# Design review: a minibinder against a DUF5343 domain

Trp18 is the landmark of this site. It is a broad aromatic side chain on a target helix, close to a short strand formed by Met12, Ile13 and Pro14. The target is a DUF5343 domain-containing protein from Candidatus Faecousia sp.

Target sequence: MAEDKNKASYPMIPESNWWSMRNQFSKTLPSTVSVNYLKTLLALATDQAARNILSPLKSLGILDDDGHPTDLANLWRTDSTYGKACETMLNAIYPPELLGNL

The binder is an 88-residue minibinder. Two helices and a strand near the end of its chain supply most of the contacts, and Phe81, in the loop after that strand, packs on the target's Trp18.

Starting binder sequence: SEEEEEEAEFNRIVMVFDASVQVILKDPNVPPADKAEAARLAQQMEAALDNGAPISTLRQYLARIRTIRRKYGLSFRFITFGGEEEED

In silico complex, binder last:
């Protein structure tokens, strides 16, 4: 593992925010996830905190670069496919050639 | 690199700061005076971020909010994809 796994190169989200986002997505999938959307939904104190939530959601593939939910978001928000969605996210972070060298 | 380490610290400071404010404001056992202090610190942190304050200033705000949070034994966890689950 990298010596400092909490650096910007690895996605990281507070657990309560992760489940709050998923819970909201299971009820209503927004057309766009913006800074203002996150600040309202999650009661975030600063714009930077919202950007720090947007960034990992984009890098994991739940959102595209414009903040629109992807096909992966549909798997992620659904209990029966949540595990498959997480597996897909891990594979996107660690390509098979890198996983074989861990 | 030194740039990647500083950026990671910056992102973590902001994330831990915000999560600390959230748990303080939500907890019914935190007195109104400490909730007001947490809200004021959040305004100061946002202004510091907007003004490009040095990371040493941001560390001071983090230390102050952590003091309030830990006074009441409040914690939170992170979901991570580069390692094991973390708690602060």
């Amino acid at each position: 593992m990298a010596e400092d796994k909490n650096k910007a190169s690895y996605p990281m989200i507070p657990e309560s925010n992760w489940w709050s986002m998923r819970n909201q997505f299971s009820k209503t999938l927004p057309s766009t996830v913006s800074v203002n959307y996150l600040k309202t939904l999650l009661a975030l104190a600063t714009d930077q905190a919202a950007r720090n939530i947007l960034s990992p959601l984009k890098s994991l593939g739940i959102l595209d670069d414009d903040g629109h939910p992807t096909d992966l978001a549909n798997l992620w928000r659904t209990d029966s496919t949540y595990g498959k969605a997480c597996e897909t996210m891990l594979n996107a972070i660690y390509p098979p050639e890198l996983l074989g060298n861990l | 690199s030194e740039e990647e380490e500083e950026e990671a610290e910056f992102n973590r400071i902001v994330m831990v700061f915000d999560a600390s404010v959230q748990v303080i404001l939500k907890d019914p056992n935190v007195p109104p005076a400490d909730k007001a202090e947490a809200a004021r610190l959040a305004q100061q942190m946002e202004a510091a971020l907007d003004n490009g304050a040095p990371i040493s200033t941001l560390r001071q705000y983090l230390a102050r909010i952590r003091t309030i949070r830990r006074k009441y034994g409040l914690s939170f966890r992170f979901i991570t994809f580069g390692g094991e689950e973390e708690e602060d």

Every structure here, and every judgement of better or worse, comes from computer prediction and not from a laboratory measurement. Each round modifies the template, meaning the best design so far.

## The strand facing Met12, Ile13 and Pro14

The first round makes one swap in the binder's strand, phenylalanine 78 to asparagine. The mutation severely compromises predicted affinity for the target, so the template stands. Phe78 packs on the target's Met12, Ile13 and Pro14. With Asn78 the model gives no pose reliable enough to read contacts from. A likely reason is that a small polar side chain is a poor match for this greasy surface.

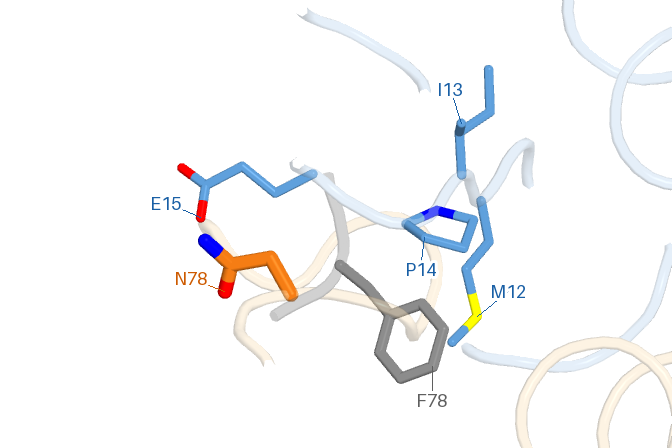
Phenylalanine 78 to asparagine, laid onto the earlier pose near the target's Met12, Ile13, Pro14 and Glu15, with the old side chain gray, the new one orange and target residues blue. In every panel, a dashed line is a polar contact in that particular model; the text goes by what most predictions agree on, which may be fewer bonds.

## Helix 1 and the Phe81 loop

The next round combines aspartate 18 to glutamate, glutamine 22 to methionine, glutamate 46 to proline and phenylalanine 81 to tyrosine. The verdict on the set is sharply reduced predicted binding, and none of it is kept. In the template, Asp18's side chain hydrogen-bonds to the backbone of the target's Ala45, Glu46 forms a salt bridge with Lys39, and Phe81 packs on Trp18, Leu60, Met89, Leu90 and Ile93. No dependable pose replaces these contacts. Proline often disturbs helices, which may matter at position 46, but the round cannot separate the four swaps.

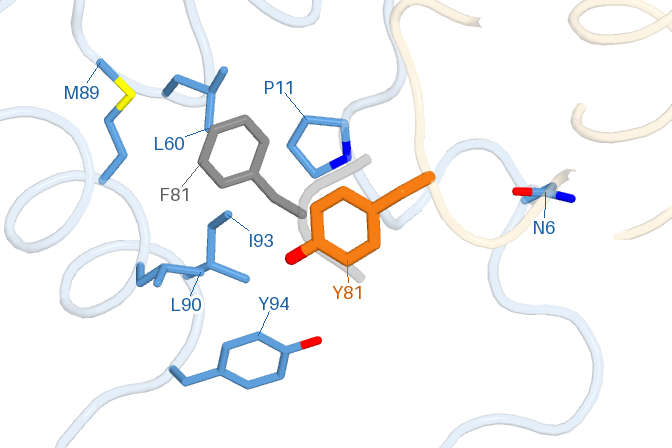
Phenylalanine 81 to tyrosine, laid onto the earlier pose near the target's Pro11, Leu60, Leu90, Ile93 and Tyr94.

Another set joins aspartate 18 to serine, aspartate 27 to serine, glutamate 85 to aspartate and glutamate 86 to isoleucine. Once these are made, the predicted interaction with the target is badly undermined, and the template is unchanged. Asp18 also packs on the target's Leu44 and Ala49, whereas Asp27 and Glu85 have no steady contact and Glu86 only grazes Met12. Losing the charge at position 18 is a plausible contributor, though the missing pose leaves that unproven.

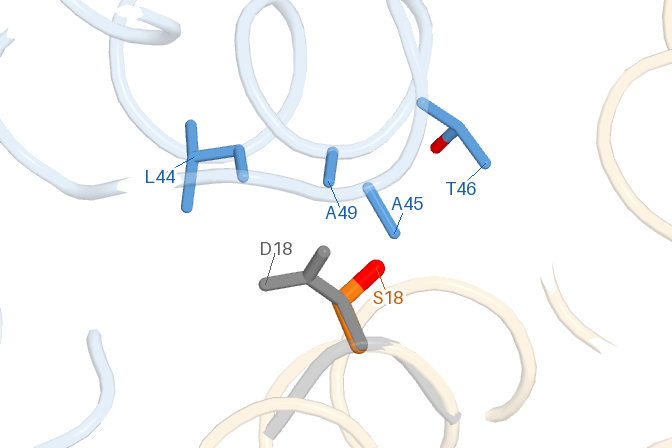
Aspartate 18 to serine, laid onto the earlier pose near the target's Leu44, Ala45, Thr46 and Ala49.

Now a single swap, glutamine 22 to isoleucine. As a variant of the template, it is a weaker predicted binder of the target, and Gln22 stays. The glutamine makes only light contact with the target around Leu42, Ala43 and Leu44, while Ile22 packs on Leu44. Meanwhile Phe81 loses its packing on Met89 and Leu90. The new greasy contact apparently does not repay that loss.

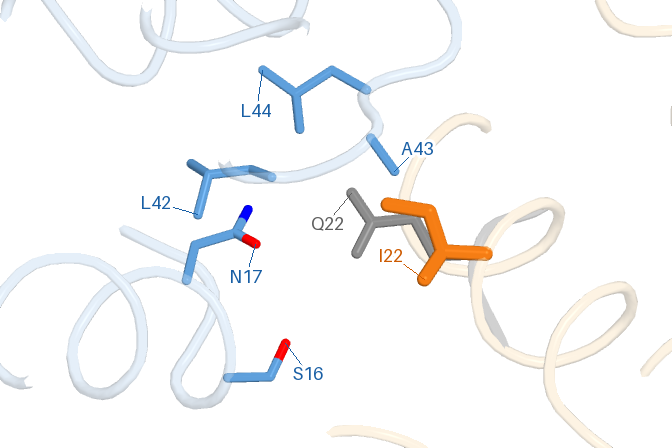
Glutamine 22 to isoleucine near the target's Ser16, Asn17, Leu42, Ala43 and Leu44.

## Strand pairing with Ile13 and Glu15

The review returns to the strand with isoleucine 79 to phenylalanine. With this variant on the binder, predicted affinity is matched to the template, which is retained. Ile79 pairs backbone to backbone with the target's Ile13 and packs on Glu15 and Trp18. Phe79 keeps all of that and adds packing on Ile13 and Trp19, but Phe81 loses its backbone hydrogen bond to Pro11 and its packing on Met89 and Leu90. The gains and losses seem to offset one another.

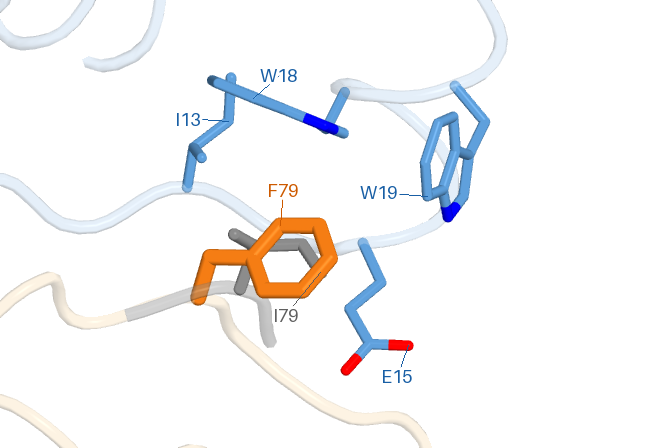
Isoleucine 79 to phenylalanine near the target's Ile13, Glu15, Trp18 and Trp19.

The same position then gets a smaller side chain, isoleucine 79 to valine. The mutation spares predicted affinity for the target, and the template keeps isoleucine. Val79 retains the backbone pairing with Ile13 and the packing on Glu15 and Trp18. In this template, the trimmed but still greasy side chain appears sufficient.

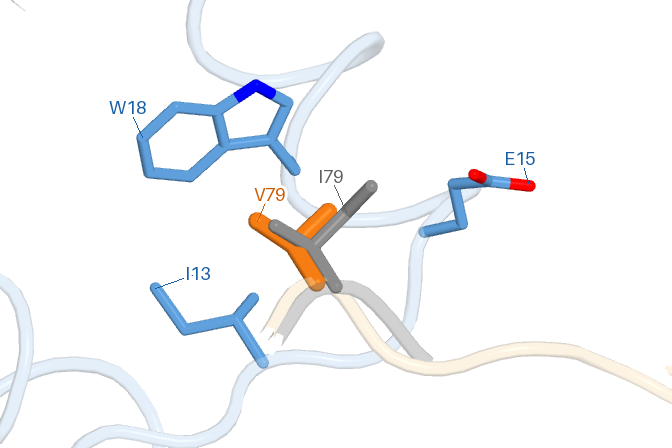
Isoleucine 79 to valine near the target's Ile13, Glu15 and Trp18.

Two positions earlier, the swap is arginine 77 to serine. The verdict is unchanged predicted binding, and Arg77 remains in the template. Arg77 pairs with the target's Glu15 through the backbone and also packs on it. Ser77 keeps the pairing and gives up the packing, so the long charged side chain seems to add little here.

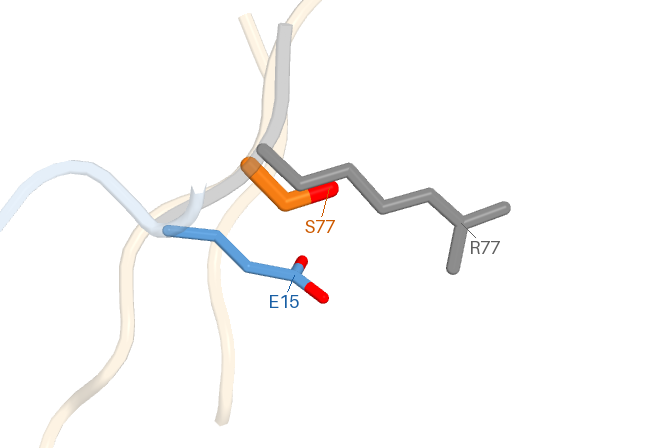
Arginine 77 to serine beside the target's Glu15.

## Phe81 and the chain beyond it

This round groups glutamate 46 to arginine, phenylalanine 78 to arginine, phenylalanine 81 to valine and glutamate 84 to tryptophan. Once they are made, the predicted interaction is undermined, and all four are dropped. The binder adopts a different pose: Arg46 packs on the target's Trp19, Arg78 and Trp84 only brush Asn91, and Val81 has no steady contact. The loss of greasy contacts at 78 and 81 probably hurts, but the shares cannot be divided.

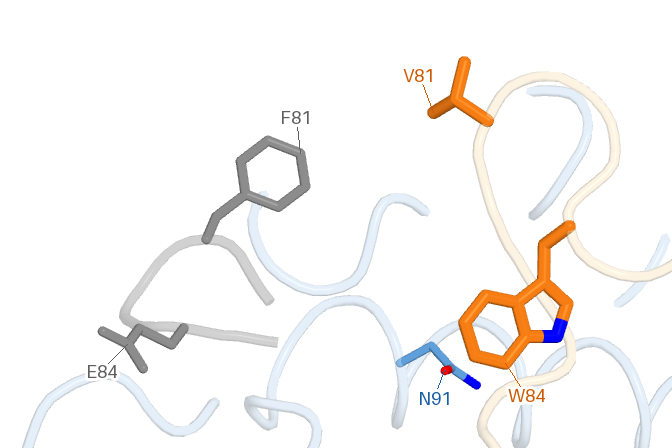
Phenylalanine 81 to valine and glutamate 84 to tryptophan near the target's Asn91, with the old binder laid onto the new pose.

The following set is glutamine 22 to alanine, phenylalanine 81 to tyrosine, glycine 83 to serine and glutamate 85 to tryptophan. As a variant of the template, it is a weaker predicted binder, and it goes no further. The pose shifts. Tyr81 packs on the target's Cys86 and makes a backbone hydrogen bond to Tyr94, but leaves Trp18 and its greasy neighbors. Trp85 gains packing on Met12, while Asn11 loses its backbone hydrogen bond to Asn52. Tyrosine's added polarity may suit the site less well, though three other swaps accompany it.

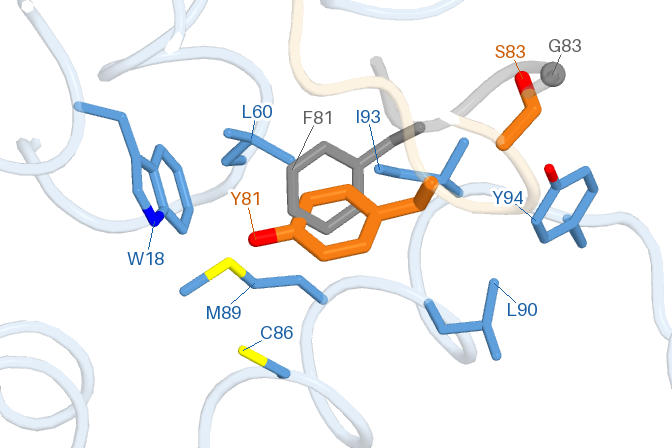
Phenylalanine 81 to tyrosine and glycine 83 to serine near the target's Trp18, Leu60, Cys86, Leu90 and Tyr94.

## Ile79 and the second helix

Position 79 comes up again, this time as isoleucine 79 to tryptophan. With this variant on the binder, predicted affinity is matched to the template, and isoleucine stays. Trp79 preserves the pairing with the target's Ile13 and the packing on Glu15 and Trp18. Nearby, Phe78 loses Ile13, and Phe81 loses Ile93 and its backbone bond to Pro11. Extra bulk seems to be accommodated without a net benefit.

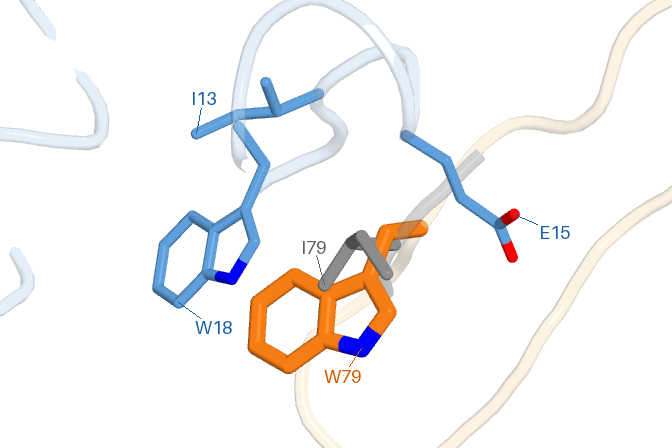
Isoleucine 79 to tryptophan near the target's Ile13, Glu15 and Trp18.

On helix 2, the swap is leucine 49 to arginine. The mutation strongly compromises predicted affinity for the target, and Leu49 is kept. Leu49 packs on the target's Thr46, whereas Arg49 packs on Gln48 in a shifted pose. Phe10 and Val14 lose their packing on Gln48, and Asn11 loses its backbone bond to Asn52. A long charged side chain is probably a poor replacement for a compact greasy one here.

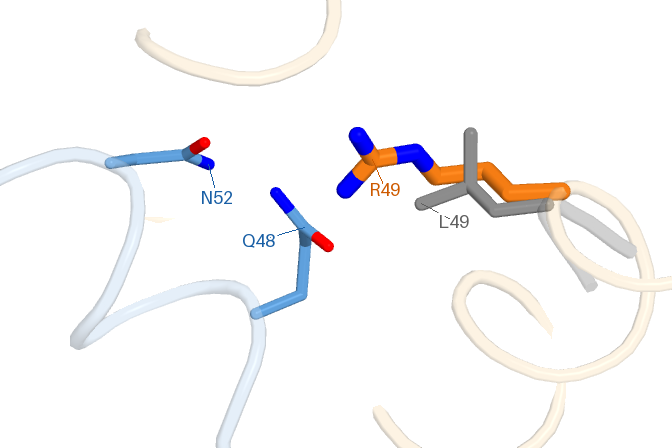
Leucine 49 to arginine near the target's Gln48 and Asn52, with the old binder laid onto the new pose.

## The Met12 surface

Here the set is glutamate 4 to aspartate, arginine 77 to glutamine, phenylalanine 78 to aspartate and phenylalanine 81 to leucine. The verdict is reduced predicted binding, and the template is unaltered. Asp4 gains packing on the target's Ala8, but Gln77 loses its pairing with Glu15 and Asp78 has no steady contact. Leu81 packs on Met12 instead of the Trp18 group. A charge at position 78 likely suits the greasy strand badly, although the effects remain entangled.

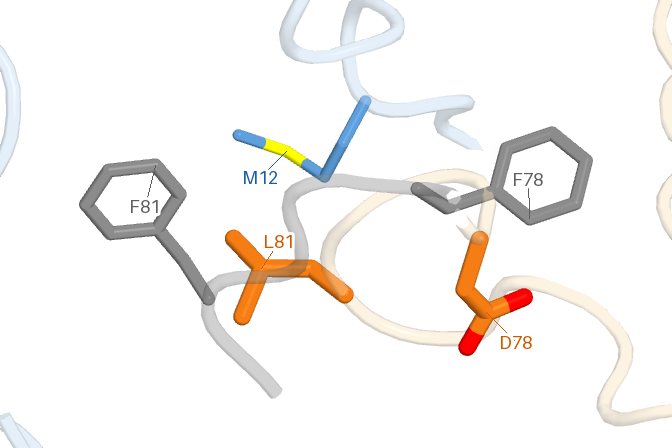
Phenylalanine 81 to leucine and phenylalanine 78 to aspartate near the target's Met12, with the old binder laid onto the new pose.

The next combination is proline 32 to alanine, phenylalanine 78 to leucine, threonine 80 to asparagine and glutamate 86 to isoleucine. Once these are made, the predicted interaction with the target is strengthened, and all four enter the template. Leu78 still packs on the target's Met12 and Pro14, and Asn80 packs on Met12 as Thr80 did. Arg12 gains packing on Met12 and Met15 on Ile13, while Phe81 loses Met89. Positions 32 and 86 show no steady contact. Leucine plausibly works because it stays greasy, but no single swap can claim the gain.

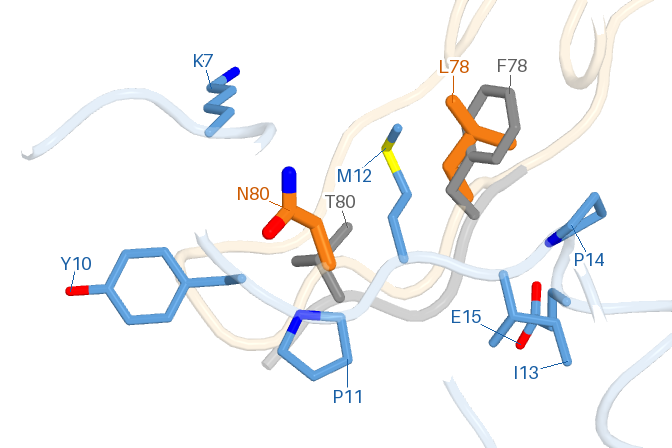
Phenylalanine 78 to leucine and threonine 80 to asparagine near the target's Tyr10, Met12, Ile13, Pro14 and Glu15.

## Chain ends and the strand center

At the very start of the binder, the swap is serine 1 to lysine. As a variant of the new template, it is a weaker predicted binder, and Ser1 is retained. Neither side chain has a steady contact with the target. The one recorded change puts the binder's Glu5 close to the target's Asp4, a pairing of like charges that may be mildly unfavorable but hardly explains the result.

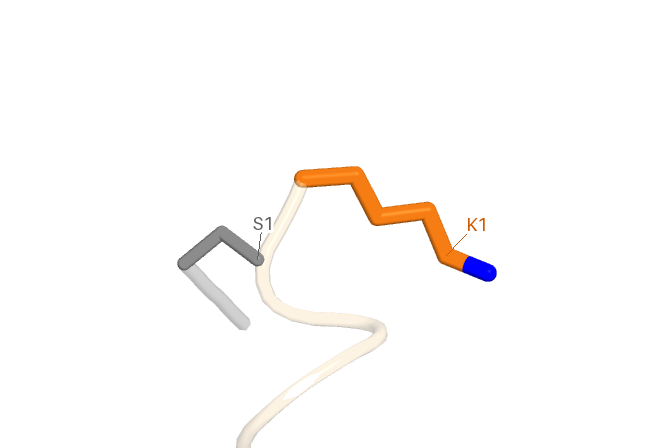
Serine 1 to lysine, with the old binder laid onto the new pose and no target residue close enough to be drawn.

Isoleucine 79 to valine is now tried in the new template. With this variant on the binder, predicted affinity is decreased relative to the template, so isoleucine stays. Val79 itself keeps the same contacts with the target's Ile13, Glu15 and Trp18. Ile86 gains Met12, but Met15 loses Ile13 and Asn52. The smaller side chain may support its surroundings less well in this context.

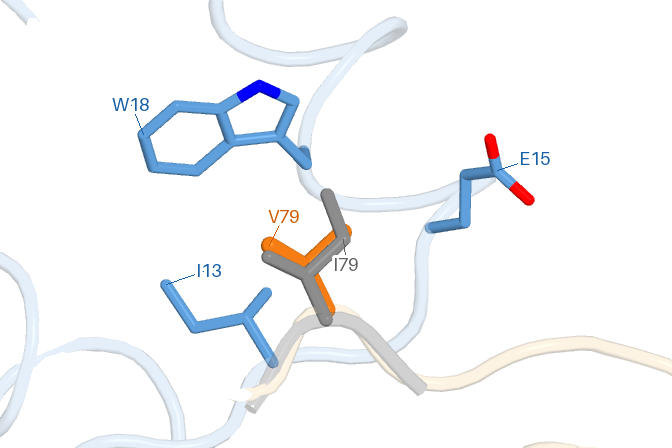
Isoleucine 79 to valine in the new template, near the target's Ile13, Glu15 and Trp18.

At the other end of the chain, the swap is aspartate 88 to glutamate. The mutation boosts predicted affinity for the target, and Glu88 joins the template. Neither residue touches the target steadily, and the charge is unchanged. Ile86 now packs on Met12, while Glu85 comes near the like-charged Glu15. These contacts do not clearly account for the gain.

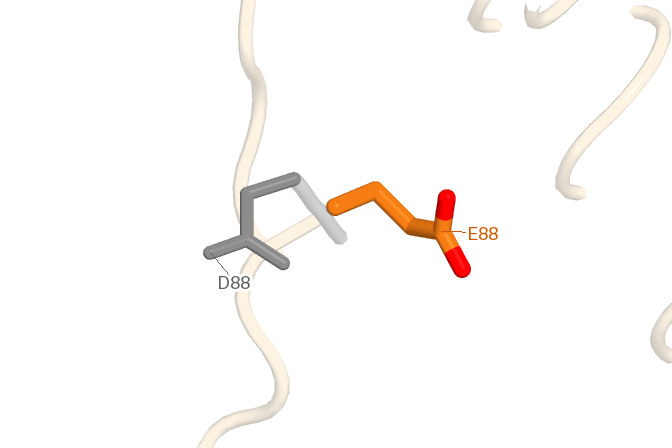
Aspartate 88 to glutamate, with no target residue close enough to be drawn.

## The Ala45 corner and the Phe81 loop

This round brings together aspartate 18 to glycine, glutamate 46 to asparagine, phenylalanine 81 to glutamate and glycine 82 to glutamate. The verdict is severely reduced predicted binding, and the template keeps its own residues. There, Asp18 holds the backbone of the target's Ala45, Glu46 bridges to Lys39, Phe81 packs on Pro11, Trp18, Leu60 and Ile93, and Gly82 lightly touches Tyr10 and Tyr94. No trustworthy pose follows the swaps. A negative charge at 81 is probably unwelcome among greasy residues, but the blame may be shared.

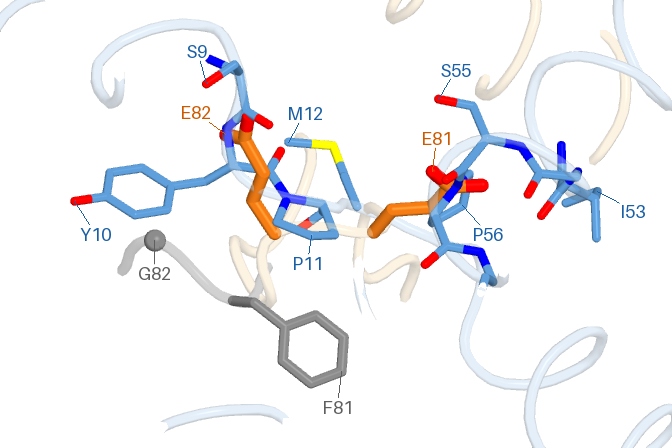
Phenylalanine 81 to glutamate and glycine 82 to glutamate, laid onto the earlier pose near the target's Tyr10, Pro11, Met12 and Leu57.

## The resulting design

The overall best is the template from the aspartate 88 to glutamate round. It carries that swap along with Ala32, Leu78, Asn80 and Ile86, and is predicted to bind far better than the starting design.

Best binder sequence: SEEEEEEAEFNRIVMVFDASVQVILKDPNVPAADKAEAARLAQQMEAALDNGAPISTLRQYLARIRTIRRKYGLSFRLINFGGEEIEE

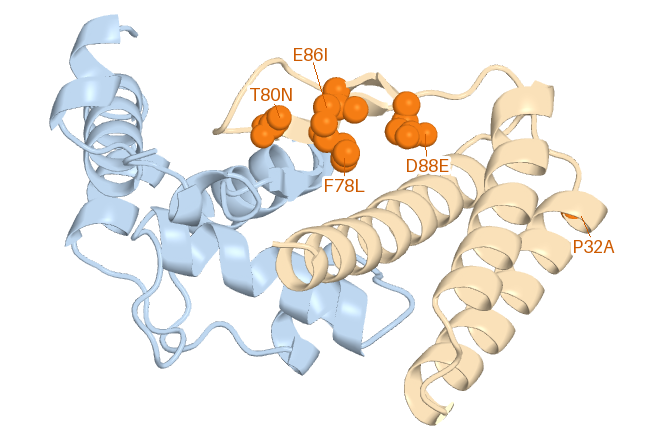
The whole complex, with the target pale blue, the binder pale orange and the side chains that differ from the start shown as orange spheres.

## What this target wants from a binder

The predictions favor a greasy strand and loop held in place by a few polar anchors. Position 78 wants a greasy side chain for Met12 and Pro14: asparagine alone is very damaging, arginine and aspartate appear only in losing sets, and leucine belongs to a winning one. Position 81 favors phenylalanine beside Trp18. Tyrosine, valine, leucine and glutamate all accompany losses there, though never alone.

Position 79 calls for a greasy residue that maintains the backbone pairing with Ile13. Isoleucine is the safest choice, since valine is harmless in one template and costly in another. Position 77 needs its backbone pairing with Glu15 more than its arginine side chain.

On the helices, the evidence favors leucine at 49 and glutamine at 22, with arginine and isoleucine respectively best avoided. Aspartate at 18 and glutamate at 46 look worth keeping for their links to Ala45 and Lys39, but their replacements were tested only in groups. Asparagine at 80 and isoleucine at 86 are reasonable companions to Leu78, with their separate value unknown. Finally, the chain ends matter in the predictions even without direct contact: glutamate at 88 helps and lysine at 1 hurts, for reasons the contacts leave open.